Mutating a nanobody against bacterial acyl carrier protein

The target is a bacterial acyl carrier protein: MPRLKEKKIMREKIISILSELRPEFDFSEPVNFIEEGMLDSFDIVTLVDTLDTEYDIVIDGIDIIPENFDSLDSIVRLLQKNGVNE

The starting nanobody, numbered sequentially along its chain, is: QVQLQESGGGLVQAGGSLRLSCAASERSSRIAAMGWFRQAPGREREFLAQIPTVFGPTYYAESVKDRTTISRDNAKNTVYLEMNNLNADDTGIYFCAAYSAGSRGRAEDADYWGQGTQVTVSS

Computed backbone of the complex, before any changes:
């Protein structure tokens, strides 16, 4: 069970990664990233590469679907599924 | 290293339809989009359609958009091309193409290519 502090650190790191990928958007906003057009297919595949490298994991291709990347919470849950507890 | 395999080509009557498939290798997680091109003898390769692998709009060449559909089965890493109302000008080699995540290329700038499948439209 992740603590609030560990979840906050993970969210801040994810925001940093997303802001580097798409600096024109604010990923701290509570919006659906996909519906708002903030990420596209190229962004998501690049993000997966970055997360795999950053956390030394391998996100399964079956999990590379829009609902796993549509919010910070969704991305955090995906990382937790892959063993990340920062 | 992505490997693409087209199938479904052959001889088609004018007015008929083609249905092509392209299977990508198991390493398709690095592929951001897939598409279709064709090449008639003595002509340059022509873009037909592109579909993103995760989410987003499909794109079609204006010359064929009214009779062409691209679709994808994510579970099989396979894309499909359906084209209706074929005529002799549709004869050519049809190529599957894939776009890598790192390039953020335009529709015409595919990174990986299949070997192609021949489609011949008899009139």
């Amino acid at each position: 069970m992740p603590r609030l502090k560990e979840k906050k650190i993970m969210r801040e790191k994810i925001i940093s990664i997303l802001s580097e990928l798409r600096p024109e958007f604010d990923f701290s906003e509570p919006v659906n990233f996909i519906e708002e057009g903030m990420l596209d297919s190229f962004d998501i595949v690049t993000l997966v590469d970055t997360l795999d490298t950053e956390y030394d994991i391998v996100i399964d291709g079956i999990d590379i679907i829009p609902e796993n990347f549509d919010s910070l919470d969704s991305i955090v849950r995906l990382l937790q599924k892959n063993g990340v507890n920062e | 290293q992505v490997q693409l395999q087209e199938s479904g080509g052959g001889l088609v009557q004018a007015g008929g339809s083609l249905r092509l498939s392209c299977a990508a290798s198991e390493r398709s997680s690095r592929i951001a989009a897939m598409g279709w091109f064709r090449q008639a003898p003595g002509r340059e390769r022509e873009f037909l359609a592109q579909i993103p692998t995760v989410f987003g709009p499909t794109y079609y060449a204006e010359s064929v958009k009214d009779r062409t559909t691209i679709s994808r089965d994510n579970a099989k890493n396979t894309v499909y091309l359906e084209m209706n109302n074929l005529n002799a000008d549709d004869t050519g080699i049809y190529f599957c193409a894939a776009y890598s995540a790192g390039s953020r290329g335009r529709a015409e700038d595919a990174d990986y290519w299949g070997q192609g499948t021949q489609v011949t439209v008899s009139s």

All structures and binding effects described here are computed predictions, and none has been measured.

The first candidate carries A101P in CDR3, and predicted affinity rises. Alanine rests against the target's V45, and proline keeps that contact. With no new partner to explain the gain, a reasonable inference is that the ring stiffens the loop in a useful shape. This candidate becomes the parent.

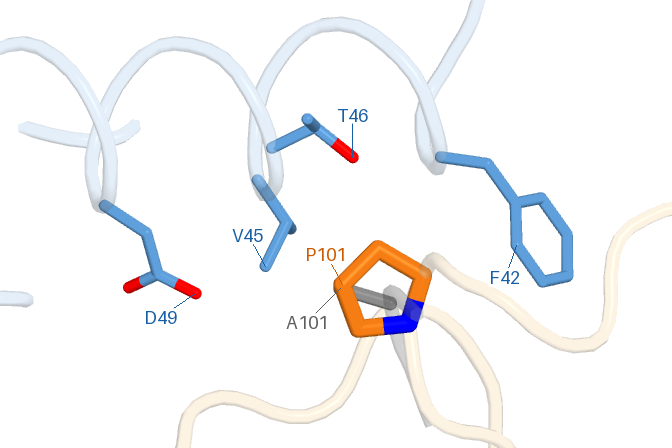
A101P beside target F42, V45, T46 and D49, with the old side chain in gray, the new one in orange and target residues in blue. The close-ups each come from a single predicted structure, whose polar contacts are dashed; the text counts only contacts that most of the models share.

Combining T53V in CDR2 with Y99N in CDR3 is predicted to diminish binding. T53 only grazes target S41 and V45, and valine grazes just S41. Y99 lies against the target's F42, which the smaller, polar asparagine hardly reaches. The nanobody's F55 picks up target S41, but the pair is dropped, with the cost not assignable to either mutation.

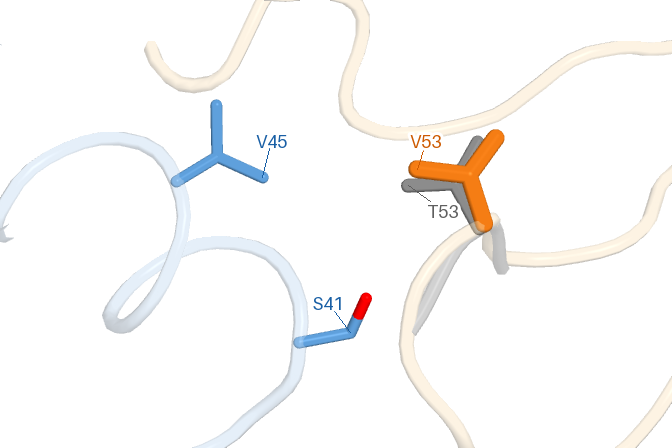
T53V with target S41 and V45.

With P52V in CDR2 and P101L in CDR3, predicted affinity falls sharply. P52 sat at the edge of target S41 and P101 against target V45, but the mutant cannot be placed on the target reliably, so there are no new contacts to compare. Removing the prolines may loosen their loops, or leucine may be too bulky.

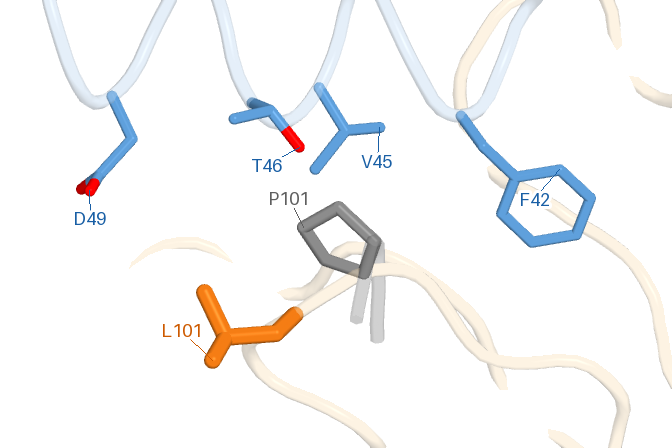
P101L with target F42, V45, T46 and D49.

Next come S100L and G105S, both in CDR3, and the modelled interaction gets stronger. Position 100 only skims target F42 as either residue, and position 105 has no lasting target contact before or after. Elsewhere, the nanobody's F55 gains contact with target S41. The benefit may come indirectly through loop shape, since the local contacts do not explain it. Both mutations join A101P in the parent.

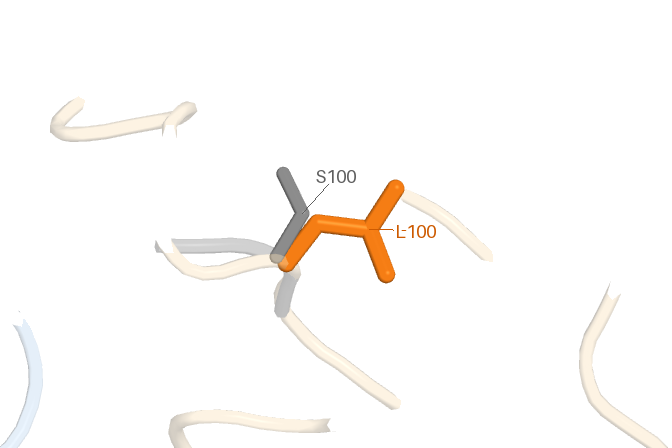
S100L, with no target residue near enough to be drawn.

Tried alone on this parent, T53V leaves predicted affinity about the same. Valine resembles threonine in shape but lacks its hydroxyl, and it keeps the faint contact with target S41 while losing the one with V45. The hydroxyl seems to matter little, and the parent keeps T53. This hints that Y99N was the costly half of the earlier pair, though the background differs.

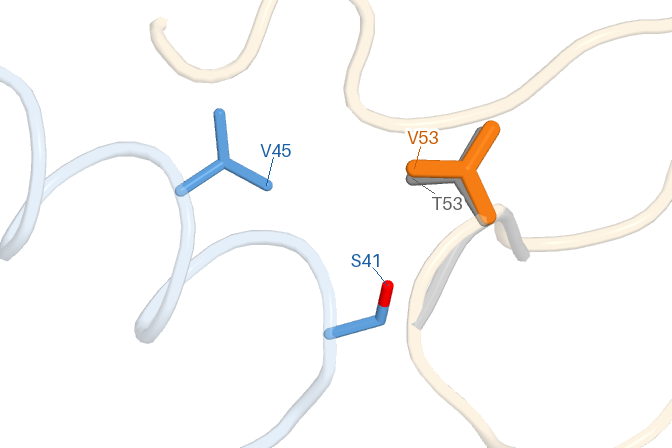
T53V on the current parent, with target S41 and V45.

The CDR2 pair V54S and F55L is predicted to diminish binding greatly. In the parent, V54 makes a backbone hydrogen bond to target S41 and nestles against S41, I44, I64 and I65, while F55 covers target I34, D40, S41, I44 and P66. The mutant has no dependable binding pose. Shrinking both side chains, and making one polar, probably leaves too little to cover this largely hydrophobic surface.

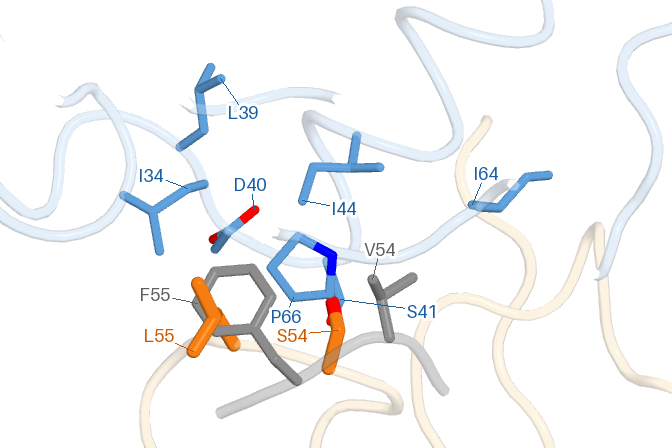
V54S and F55L with target I34, L39, D40, S41, I44, I64 and P66.

R30Y, in CDR1, is predicted to bind more weakly. The parent's arginine lies along target V45, V48 and I64, forms salt bridges with D49 and D52, and hydrogen bonds to the backbone of I59. A long nonpolar stem with a positive tip suits this spot, where hydrophobic and acidic residues meet. Tyrosine is uncharged and merely brushes V45.

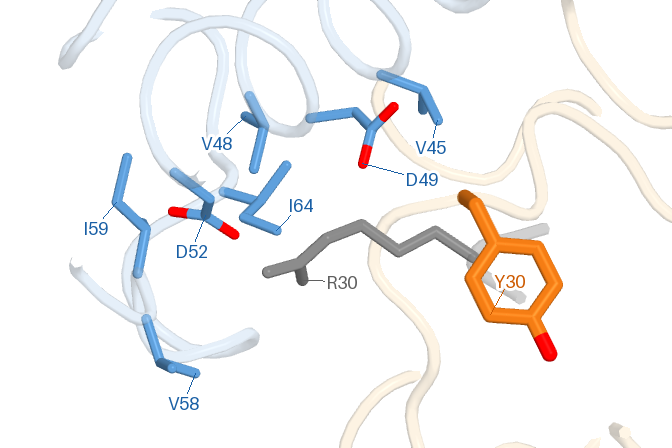
R30Y with target V45, V48, D49, D52, V58, I59 and I64.

With V54N, the modelled interaction gets much weaker. Asparagine keeps the backbone hydrogen bond to target S41 and adds another hydrogen bond to that residue, but gives up valine's packing against the target's isoleucines. The nanobody's R30 also loses its contacts with target V45, V48 and the I59 backbone. An extra polar bond is apparently a poor trade for a hydrophobic fit here.

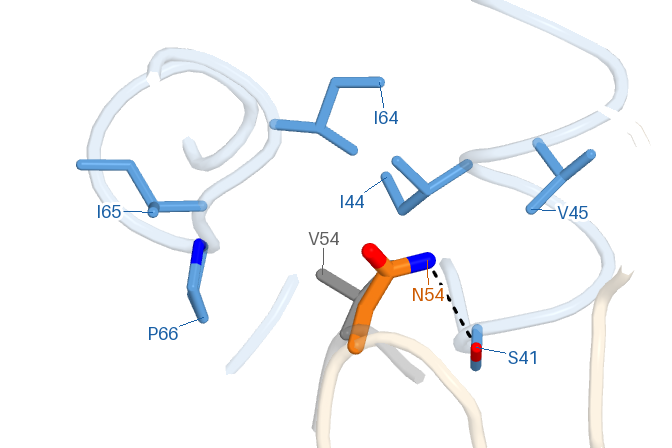
V54N with target S41, I44, V45, I64, I65 and P66.

P101A and S105G restore two starting residues, and predicted affinity falls. Alanine touches target V45 and T46 just as proline does, and position 105 still has no stable partner. The differences appear in CDR1, where R27 gains contact with target G61 while R30 loses V45, V48 and its salt bridge to D52. This fits the idea that P101 helps set how the nanobody sits, although S105G may contribute.

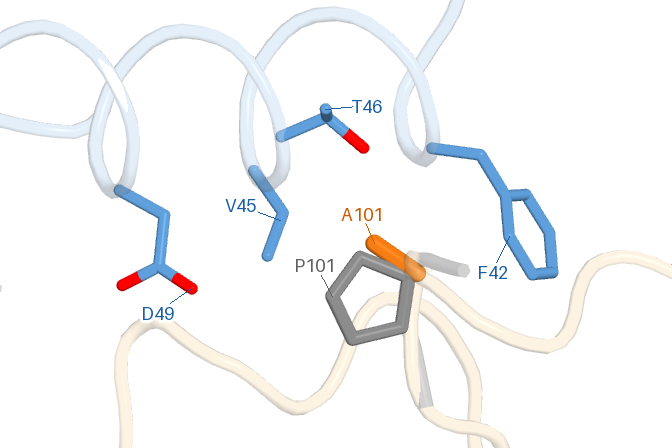
P101A with target F42, V45, T46 and D49.

Predicted affinity drops steeply with A32N in CDR1. The parent's alanine tucks its methyl group against target F42 and V45, and with asparagine no trustworthy complex emerges. A larger, polar side chain is probably hard to accommodate so close to these hydrophobic residues.

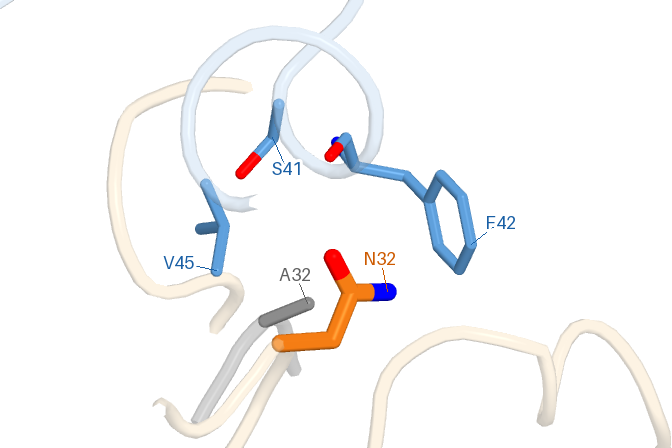
A32N with target S41, F42 and V45.

A candidate with A32F and F55Y is predicted to bind far more weakly. It puts a large ring where alanine met target F42 and V45, and adds a hydroxyl to the ring lying against target I34, I44 and P66. Its pose is too uncertain to read. Crowding at position 32 would agree with the A32N result, but F55Y cannot be judged separately.

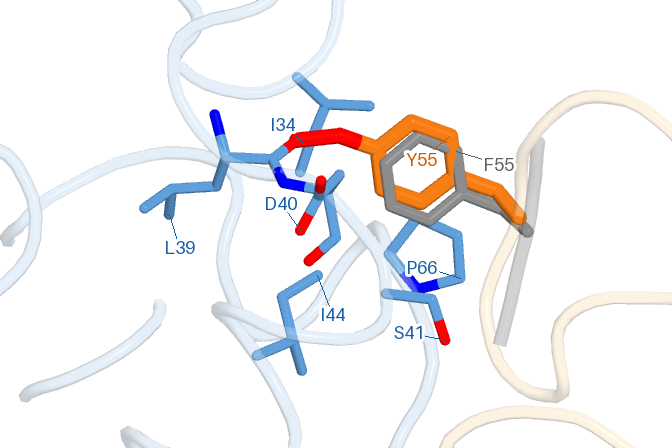
F55Y with target I34, L39, D40, S41, I44 and P66.

V54I is predicted to diminish binding. Isoleucine retains valine's backbone hydrogen bond to target S41 and its packing against S41, I44, I64 and I65, and also reaches P66. The contacts therefore do not explain the loss. Perhaps valine already fills the space and the extra carbon strains the fit.

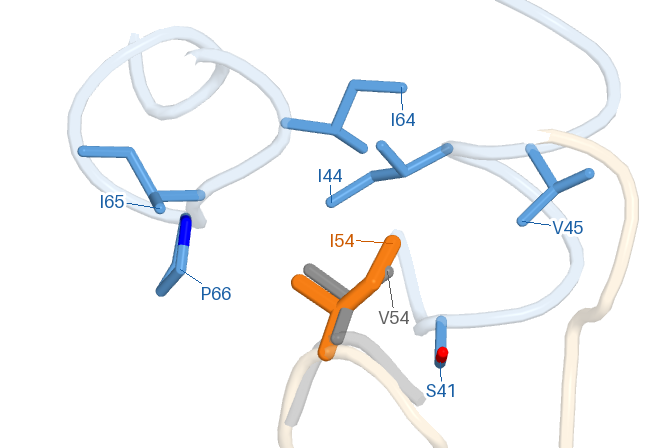
V54I with target S41, I44, V45, I64, I65 and P66.

When F55M is paired with R104G in CDR3, the modelled interaction is essentially unchanged. Methionine, flexible and hydrophobic, covers target I34, D40, I44 and P66 as phenylalanine does, missing only S41. Glycine gives up arginine's salt bridges to target D40 and D43 and just skims F42. Those bridges may be worth little, perhaps because R104 also sits near the target's positive R22, or the two mutations may offset each other. The parent stays as it is.

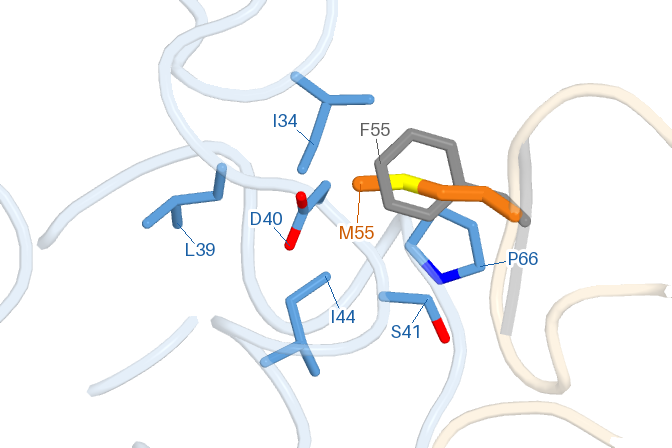
F55M with target I34, L39, D40, S41, I44 and P66.

A32K makes the modelled interaction far weaker. A long, charged lysine replaces the methyl group against target F42 and V45, and no credible pose is found. Polar, aromatic and charged replacements have now all appeared in candidates with large predicted losses, so limited room is the simplest common explanation.

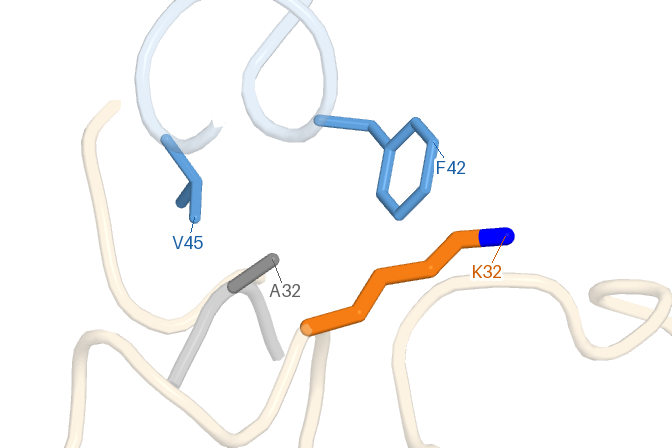
A32K with target F42 and V45.

With R30H and L100F together, predicted affinity falls. Histidine is shorter than arginine and mostly neutral, and it makes only glancing contact with target V45 and D49, without the salt bridges or the hydrogen bond to I59. Phenylalanine at 100 stays as marginal to target F42 as leucine was. Position 30 is the likelier cause, given R30Y, but it is not isolated here.

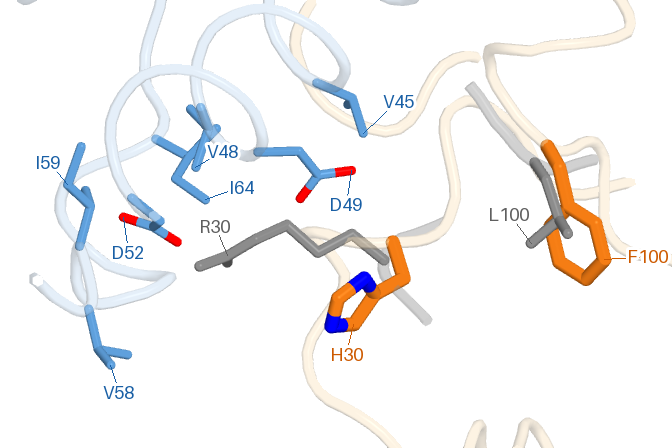
R30H and L100F with target V45, V48, D49, D52, V58, I59 and I64.

L100Y plus P101E is predicted to bind much more weakly. Tyrosine, like leucine, scarcely meets target F42. Glutamate keeps proline's contacts with target V45 and T46 but brings a negative charge close to D49. As in the P101A candidate, the nanobody's R27 gains target G61 while R30 loses V45, V48 and the D52 salt bridge. Charge repulsion may be adding to the cost of removing proline, with tyrosine's share unknown.

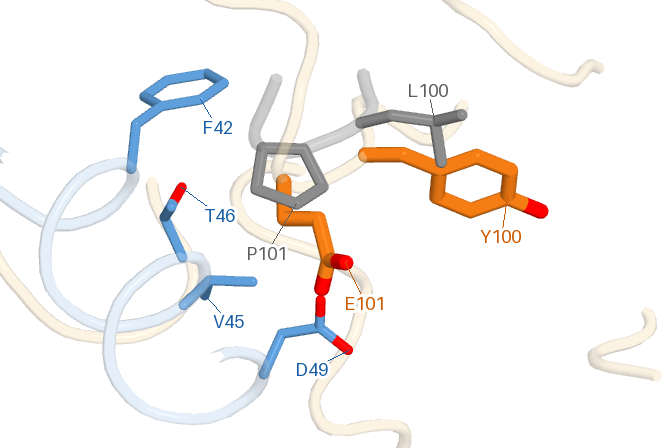
L100Y and P101E with target F42, V45, T46 and D49.

Y99N together with S103R, both in CDR3, is predicted to boost binding. Asparagine gives up tyrosine's contact with target F42, and position 103 only grazes F42 as either serine or arginine, so direct contacts do not account for the gain. Added positive charge may suit this acidic target. Y99N was earlier part of a pair with lower predicted affinity, so its effect may depend on context, or S103R may outweigh it. Both mutations enter the parent.

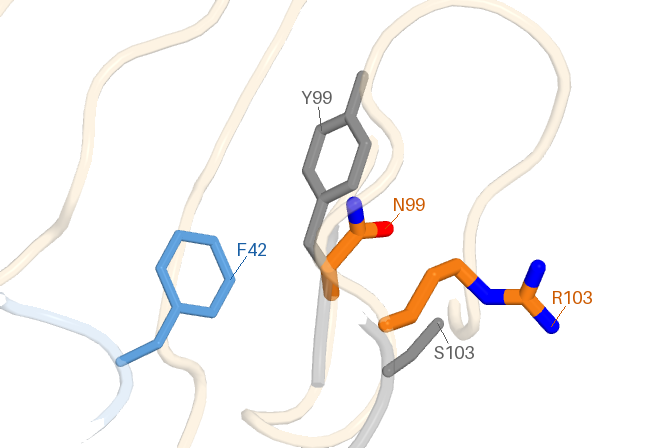
Y99N and S103R with target F42.

On this parent, R30L sends predicted affinity down sharply. Leucine touches target D49 but cannot form a salt bridge, and arginine's other contacts disappear. CDR2 shifts as well: V54 gains target V45 but loses I65 and its backbone hydrogen bond to S41, while F55 trades target D40 for I64 and I65. R30 thus seems to help position the whole nanobody.

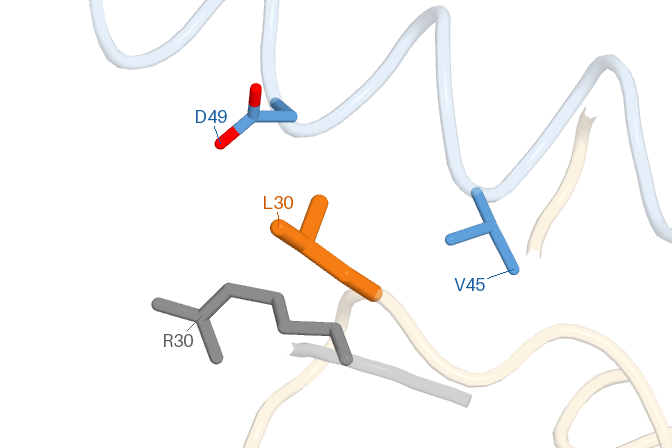
R30L with target V45 and D49, the old nanobody overlaid on the new pose.

P52D with R103M is predicted to diminish binding severely. Aspartate turns proline's slight contact with target S41 into a hydrogen bond, and methionine loses arginine's faint contact with target F42. The nanobody's A32 gains target S41, but A33 loses F42, and V54 loses I64 and its backbone bond to S41. Removing proline may reshape CDR2, and both mutations make the nanobody more negative against an acidic target. Their effects cannot be separated.

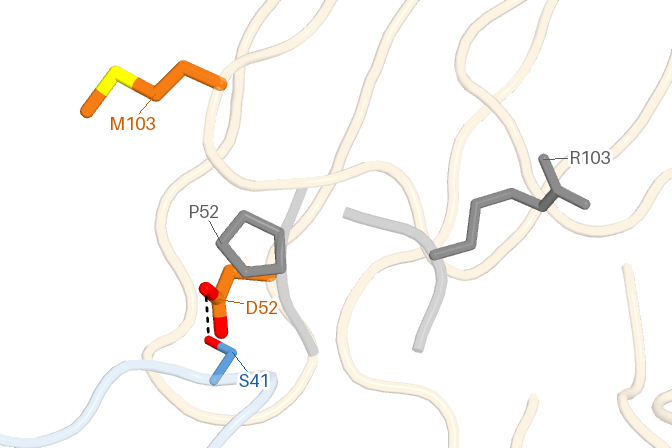
P52D and R103M with target S41.

The best design overall carries Y99N, S100L, A101P, S103R and G105S, all in CDR3. It is predicted to bind far more tightly than the starting nanobody, with moderate confidence in the modelled interface.

Its sequence is: QVQLQESGGGLVQAGGSLRLSCAASERSSRIAAMGWFRQAPGREREFLAQIPTVFGPTYYAESVKDRTTISRDNAKNTVYLEMNNLNADDTGIYFCAANLPGRRSRAEDADYWGQGTQVTVSS

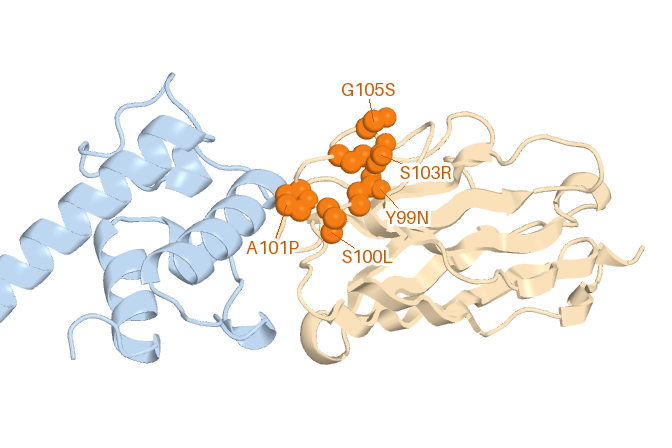
The final complex, with the target in pale blue, the nanobody in pale orange and side chains that differ from the start as orange spheres.

Against this target, the predictions favor close hydrophobic packing around its F42, I44, V45 and I64, together with a positive charge reaching its D49 and D52. On the nanobody, position 30 wants arginine, which serves both purposes. Position 32 wants a small side chain like alanine, sitting against target F42 and V45, with A33 also meeting F42. Position 54 favors valine over both a polar and a slightly larger replacement, with its backbone bonded to target S41. Position 55 appears to suit a sizeable hydrophobic group over target I34, I44 and P66, either phenylalanine or possibly methionine.

In CDR3, the predictions favor proline at 101, against target V45 and T46. The other retained mutations make little direct contact and are supported only as pairs. R104 forms salt bridges with target D40 and D43, but could be removed alongside F55M with little predicted change.

The predictions argue against enlarging position 32 or replacing R30 and, less directly, against removing P52 or P101 or placing an acidic side chain near target D49. They also discourage adding a hydrogen bond to target S41 at the expense of the surrounding hydrophobic fit.